User: The target is a PadR family transcriptional regulator from Bacillota. What is the site like where this 94-residue minibinder sits?

Target: MKKDTGKTRYILLGLMSKRPQTGYSIKKSIENEFRHFWQESFGQIYPTLKLLVEQGLAETAETETVQNGRQTITYTITEKGWAELKRWLSEAPDVEKLRYEILLKVSFGTATDLDTIDQHLDAFIGRNEKALAEMEAFLVFFNGLDDQGCDRLGSELTALCGKYLYTAMKDWALAAKKKILDQKELEHETKNT

Starting binder: GKRHFDVDNPEDDPDLLILFNFLYNVASFYVHEKKGATATDEQIDDLAKKLIREAWKRFDPNDFPSLSALALKFFKHLVSKGELQELIDRLIRE

The two are predicted to dock like this:
Amino acid sequence: MKKDTGKTRYILLGLMSKRPQTGYSIKKSIENEFRHFWQESFGQIYPTLKLLVEQGLAETAETETVQNGRQTITYTITEKGWAELKRWLSEAPDVEKLRYEILLKVSFGTATDLDTIDQHLDAFIGRNEKALAEMEAFLVFFNGLDDQGCDRLGSELTALCGKYLYTAMKDWALAAKKKILDQKELEHETKNT
Amino acid sequence: GKRHFDVDNPEDDPDLLILFNFLYNVASFYVHEKKGATATDEQIDDLAKKLIREAWKRFDPNDFPSLSALALKFFKHLVSKGELQELIDRLIRE
């Protein structure tokens, strides 16, 4: 068995702990729920599912779709899988590693035309506004539920984190654009003095 | 000029794919609530696409800077009116 130091196995166990999963539903969760805070390779999903089944952490069943009769493989977590998930959740998370290329380019921005940096900040604001709207839509949806028994706390908390993060990053970028504008005006005034 | 969105092929447009994936998550929640272990990916996809079509009935997607902004407006509208659960229940029956 290859040594696995990634988090893919725990993402899959976590998803299966909520409900049975298919390869499709796992892909949708990674493309939606996780894409805001975790980058995961789809190429590892099926190999990892196979390992989880071989290790007795998950089990499979075949189901037939009503429309086309095609069989779908459903994955469910086992008692052994639950124990492994709980063990991992009890471990302290790794320290966060922040990699903001926008901050690298801003840090060296005076080595180039500041209008270029301003354009990068505009694009960054746009990306954050889209993500913020998505997080706010999730939170509006969760607040509108009349459902006391649903296990939604984890998804609500990650959406809340996204709301704070995207708001702060947008506000920072707007302040950075103003600082760039003020610097350009000061340089123009100094030259004309 | 206006953008056209093929609701049946959401992977063809990155903005539509983001909206579809968001509504898939919403739909998954309700379909599993109603059907438990008998919930299928097809049922969830169908509800997500129906939700997009219901949003299109109320809001022109070309009036928004992103479909995420449209989704926020749509859910604010339904939640403020207390109509979200009733809409979902109707769409599942169809």

Reply: The site is mostly helical and has two sides. One is polar, including target Arg19, Lys28, Glu31 and Asn32. The other runs from target Lys130 and Glu134 along a hydrophobic stretch of Ala137, Phe138, Val140 and Phe141 to a loop carrying Leu145. All structures and binding outcomes here are predicted from a modeled interface, not measured.

User: The first trial is S66Q. Binder Ser66 sits in a loop against target Lys130. What happens?

Reply: The variant is expected to be a weaker binder, so the starting design remains the current lead. Gln66 still meets target Lys130, and binder Asn21 gains a backbone hydrogen bond, but binder Tyr30 and Val79 lose touch with target Phe141 and Gly144, respectively. The longer side chain may shift how the binder sits.

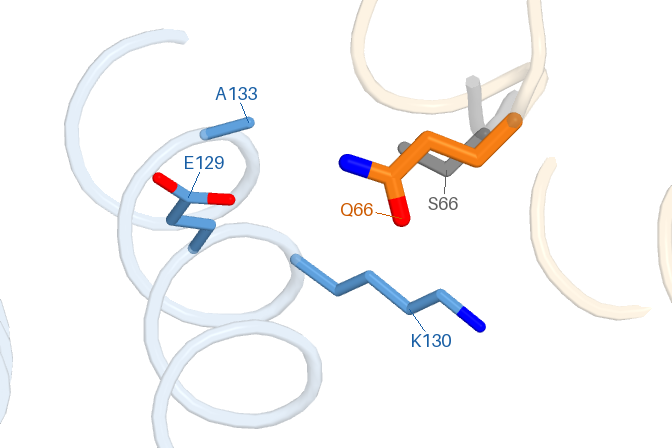
S66Q near target Glu129, Lys130 and Ala133, with the old side chain gray, the new one orange and target residues blue. Dashes in these pictures mark polar contacts in a single prediction; a bond that most other predictions lack is treated as absent in the text.

User: What about E42Q? Glu42, in the binder's second helix, only grazes target Thr65, Val66 and Gln67.

Reply: Predicted binding is about the same, and the mutation is not kept. Gln42 rests against target Gln67 and hydrogen-bonds to it, but a bond at the rim may be worth little more than the bonds to water it replaces.

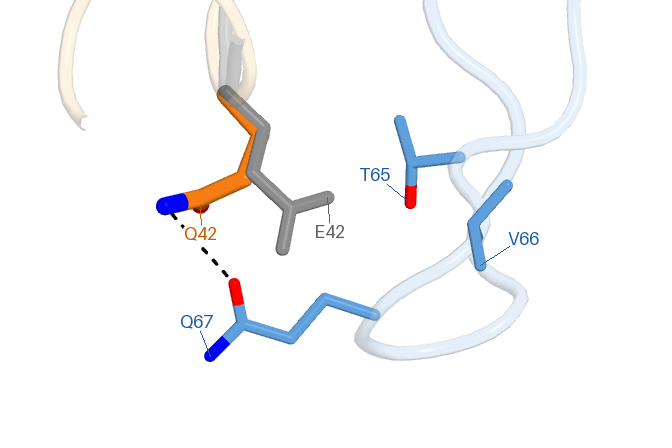
E42Q beside target Thr65, Val66 and Gln67.

User: In the binder's first helix, Asn21 hydrogen-bonds to target Lys28 and touches Asn32. How does N21K fare?

Reply: It is expected to be a stronger binder and becomes the current lead. Lys21 gives up the hydrogen bond, stays against target Asn32 and forms a salt bridge with Glu31. Binder Val26 and Phe29 also pick up target Phe138 and Phe142, though a few other contacts go. Lysine's reach and charge plausibly help, as may the altered packing.

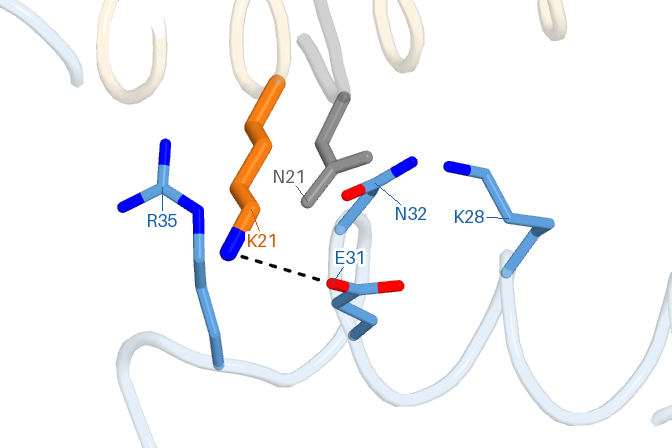
N21K among target Lys28, Glu31, Asn32 and Arg35.

User: Binder Phe75, in the third helix, lies against target Ala137 and Val140. What does F75Y do?

Reply: This is expected to be a far weaker binder than the current lead, and it is dropped. The variant cannot be placed reliably on the target, so its contacts are unknown. One possibility is that the added hydroxyl finds neither room nor a polar partner on this hydrophobic surface.

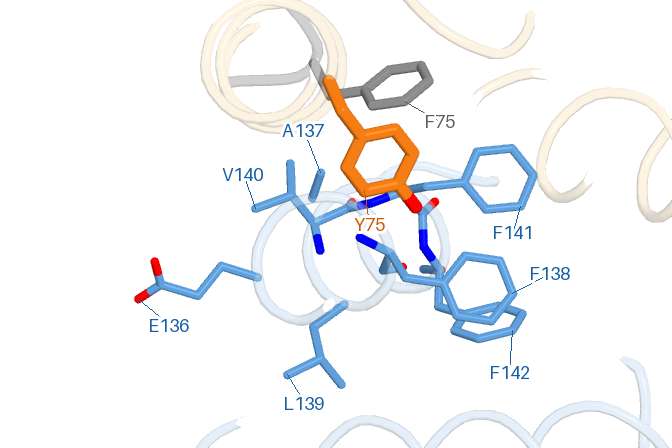
F75Y, with the variant laid onto the earlier design's pose, near target Ala137, Val140 and Phe141.

User: And S68Y? In the current lead, third-helix Ser68 touches target Lys130 and hydrogen-bonds to Glu134.

Reply: A far weaker binder is expected, so serine stays. Tyr68 hydrogen-bonds to target Arg35 and Glu134 and lies against Ala133 and Glu134. Those contacts look favorable and do not explain the drop, although fitting a large, rigid ring here may carry a cost.

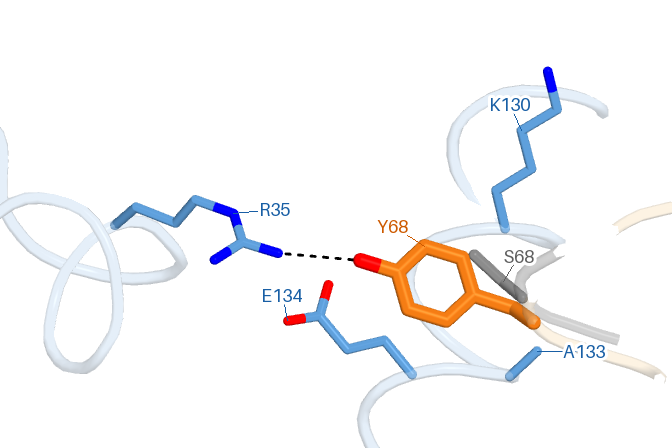
S68Y with target Arg35, Lys130, Ala133 and Glu134.

User: Binder Asn25, in the first helix, contacts target Asn32, Glu33 and Phe138. What comes of N25F?

Reply: The result is expected to be a weaker binder, and the current lead stands. Phe25 reaches target Phe141 and Phe142 while keeping Glu33 and Phe138, but leaves Asn32. Among other shifts, binder Val26 loses target Phe138 and binder Phe29 loses target Phe142. The new ring may be competing with its neighbors for the same surface.

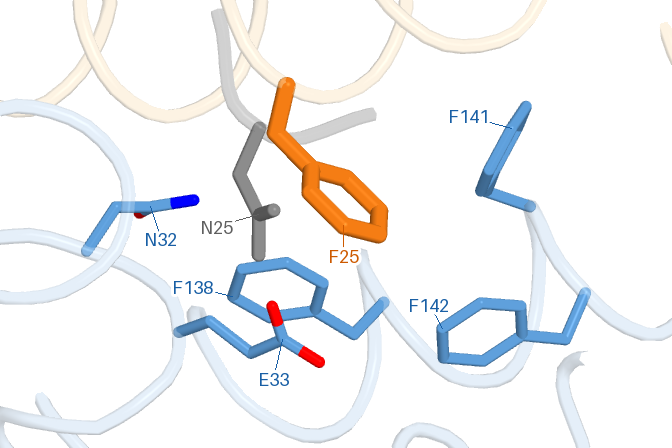
N25F with target Asn32, Glu33, Phe138, Phe141 and Phe142.

User: V79I adds a single carbon where the binder's third helix meets target Val140 and Gly144. Does it matter?

Reply: Yes, this variant is expected to be a far weaker binder, and valine is retained. Ile79 touches the same two residues, but binder Ser68 loses target Lys130 and Glu134, and binder Phe29 loses target Phe142. Glycine lets helices approach closely, so extra bulk here may pry other parts of the interface apart.

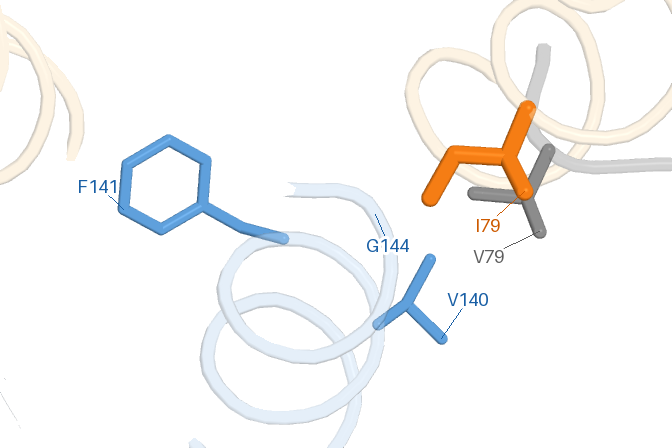
V79I facing target Val140, Phe141 and Gly144.

User: What about F75M, replacing the binder ring that rests on target Ala137 and Val140?

Reply: With methionine, the design is expected to be a stronger binder, so the current lead now carries N21K and F75M. Met75 settles against target Val140 and Phe141, while binder Asn25 and Ser68 gain hydrogen bonds to the backbone of target Asn32 and Lys130, respectively. A flexible, nonpolar chain probably fits here better than either aromatic ring. Binder Lys21 loses its salt bridge, which suggests that pairing is not essential.

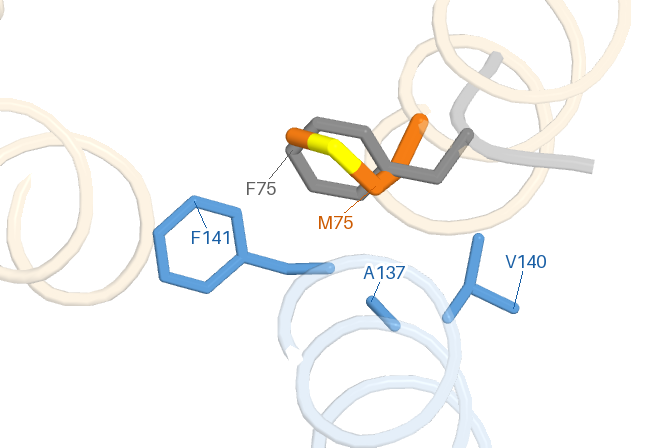
F75M against target Ala137, Val140 and Phe141.

User: Binder Lys21 now touches target Asn32, close to the positive charge of Arg35. How does K21R compare?

Reply: It is expected to be an equally strong binder, more or less, and lysine stays. Arg21 contacts both target residues, but it still puts like charges together, which may offset the added contact.

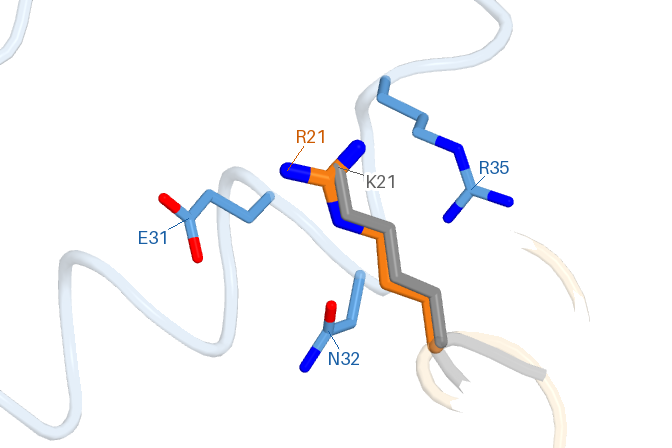
K21R near target Glu31, Asn32 and Arg35.

User: S66D puts an acid in the binder loop, where serine touches target Lys130. What is predicted?

Reply: Essentially no change in binding is expected, so the current lead holds. Asp66 leans on target Lys130 without forming a salt bridge. Given the earlier glutamine result, shorter side chains may be easier to accommodate here.

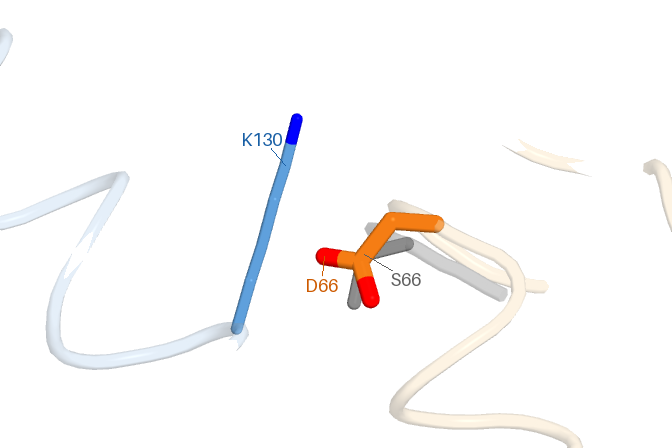
S66D beside target Lys130.

User: His32, in the binder's first helix, rests on target Arg19. What does H32Y bring?

Reply: A binder of similar strength is expected, and histidine remains. Tyr32 also rests on target Arg19, so either ring seems able to fill the role. Binder Ser68 loses its hydrogen bond to the target backbone at no evident cost.

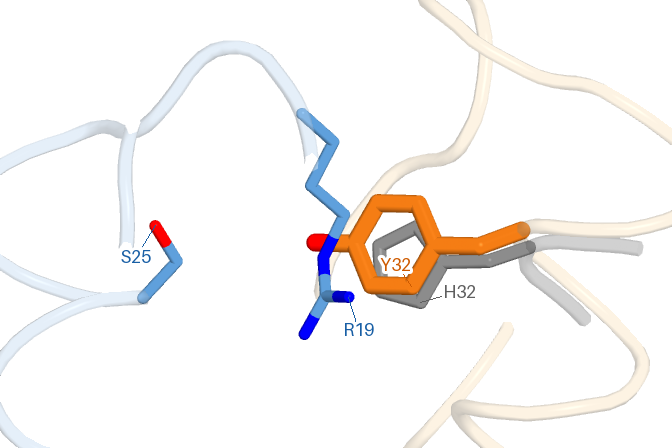
H32Y with target Arg19 and Ser25.

User: In the same helix, binder Val26 contacts target Phe141. How about V26I?

Reply: Predicted binding is level with the current lead, and the mutation is set aside. Ile26 touches target Phe138 as well as Phe141. There appears to be room for an extra carbon here, but little to gain from it.

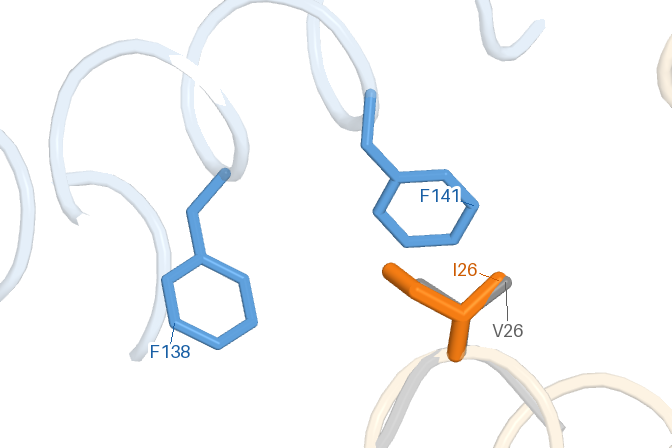
V26I against target Phe138 and Phe141.

User: One turn along, binder Phe29 lies on target Phe141 and Leu145. What happens with F29K?

Reply: That design is expected to be a weaker binder and is not carried forward. Lys29 runs along target Phe141 and Phe142 but leaves Leu145. Although contacts form elsewhere, binder Asn25 loses its hold on target Asn32. A charged, slender side chain is probably a poor substitute for a ring in this hydrophobic cluster.

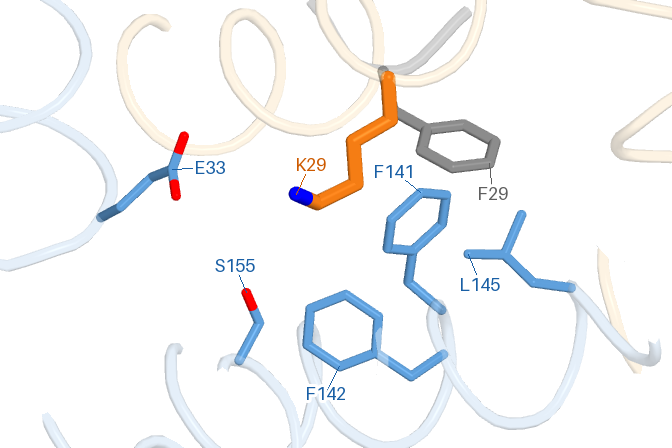
F29K among target Glu33, Phe141, Phe142 and Leu145.

User: Binder Phe22, also in the first helix, sits on target Ala137 and Phe138. What is the effect of F22N?

Reply: The variant is expected to be a far weaker binder, so phenylalanine stays. Asn22 hydrogen-bonds to target Arg35 and touches Glu134 and Phe138, but no longer Ala137. The polar contacts apparently cannot repay the loss of a large hydrophobic side chain.

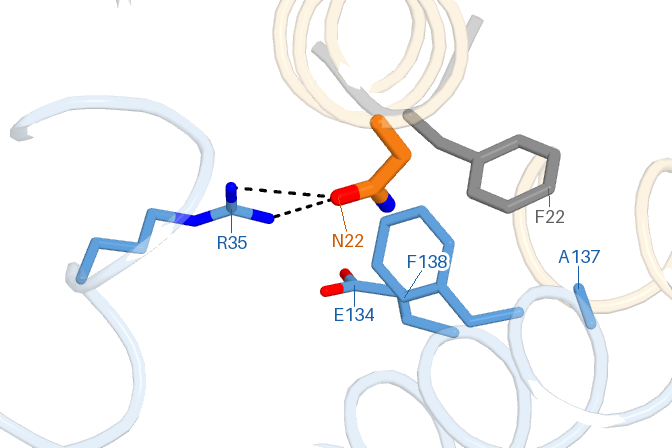
F22N with target Arg35, Glu134, Ala137 and Phe138.

User: Lys34, late in the binder's first helix, has no consistent contact with the target. What does K34V do?

Reply: It is expected to be a stronger binder, and K34V joins N21K and F75M in the current lead. Val34 meets target Leu145, as does binder Tyr30, which leaves target Phe141. Binder Phe29 adds target Phe142 and Arg152. The likely benefit is hydrophobic packing that extends farther over the target's loop.

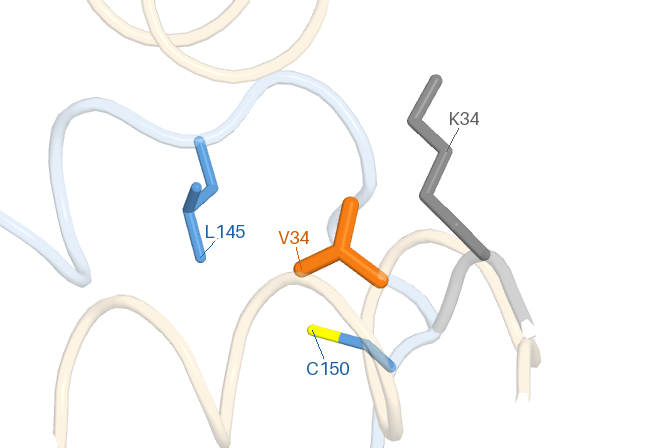
K34V, with the old binder laid onto the new pose, near target Leu145 and Cys150.

User: Gln85, in the binder's fourth helix, touches target Leu145 and Asp146 and hydrogen-bonds to the latter's backbone. And Q85L?

Reply: Binding is expected to be comparable, and glutamine is kept. Leu85 loses the hydrogen bond and only brushes target Gly144 and Leu145, while binder Val34 gains target Cys150. Either the bond contributes little or the new packing makes up for it.

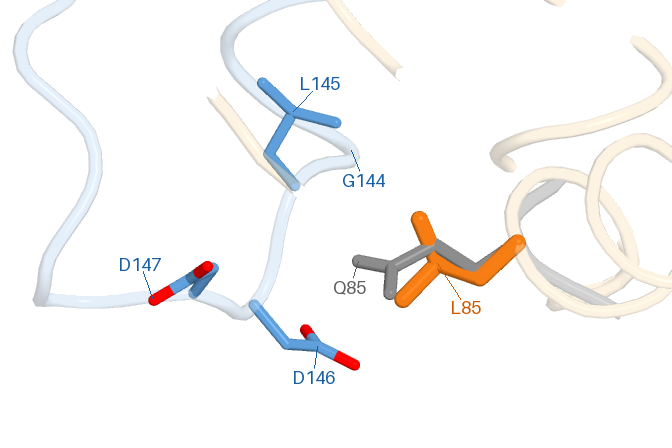
Q85L beside target Gly144, Leu145, Asp146 and Asp147.

User: Binder Ser68 touches target Lys130 in the current lead. How does S68Q turn out?

Reply: It is expected to be about as strong a binder, so serine remains. Gln68 reaches target Glu134 as well as Lys130. This position seems to tolerate a flexible polar chain more readily than tyrosine's bulky ring.

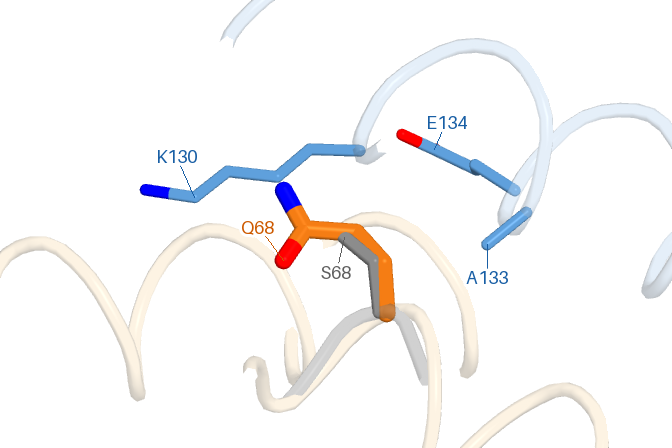
S68Q near target Lys130, Ala133 and Glu134.

User: Which design comes out best overall?

Reply: The one with N21K, K34V and F75M. It is expected to be a far stronger binder than the start, and its interface is predicted with confidence.

Final binder: GKRHFDVDNPEDDPDLLILFKFLYNVASFYVHEVKGATATDEQIDDLAKKLIREAWKRFDPNDFPSLSALALKFMKHLVSKGELQELIDRLIRE

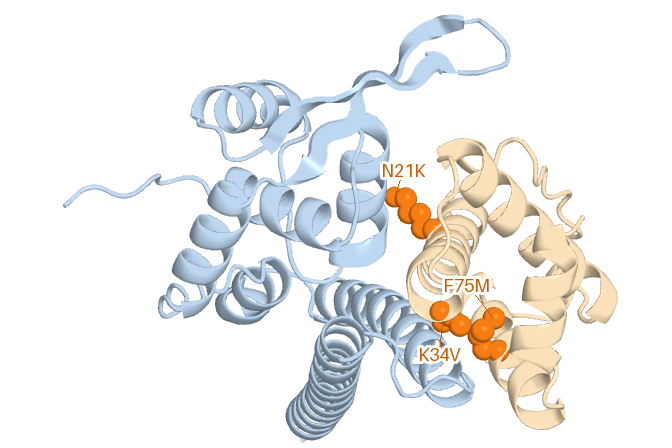
The final complex, with the target pale blue, the binder pale orange and the side chains from N21K, K34V and F75M as orange spheres.

User: So what does this target want from a binder?

Reply: The predictions favor well-fitted nonpolar side chains along the target's hydrophobic stretch. That means binder Phe22 over target Ala137 and Phe138, binder Phe29 over target Phe141, Phe142 and Leu145, and binder Val34 against target Leu145. On the binder's third helix, they favor flexible Met75 and compact Val79, both facing target Val140.

On the polar side, they favor a long, basic side chain at binder position 21, lysine or arginine, near target Asn32. They also prefer asparagine to phenylalanine at binder position 25, where it can hydrogen-bond to the target backbone. The mutations tried at binder positions 26, 32, 42 and 85 make little predicted difference.

They disfavor polar replacements for binder Phe22 and Phe29, tyrosine at binder positions 68 and 75, isoleucine at 79 and glutamine at 66. Added hydrogen bonds alone are a poor guide, since some appear in variants expected to be far weaker binders.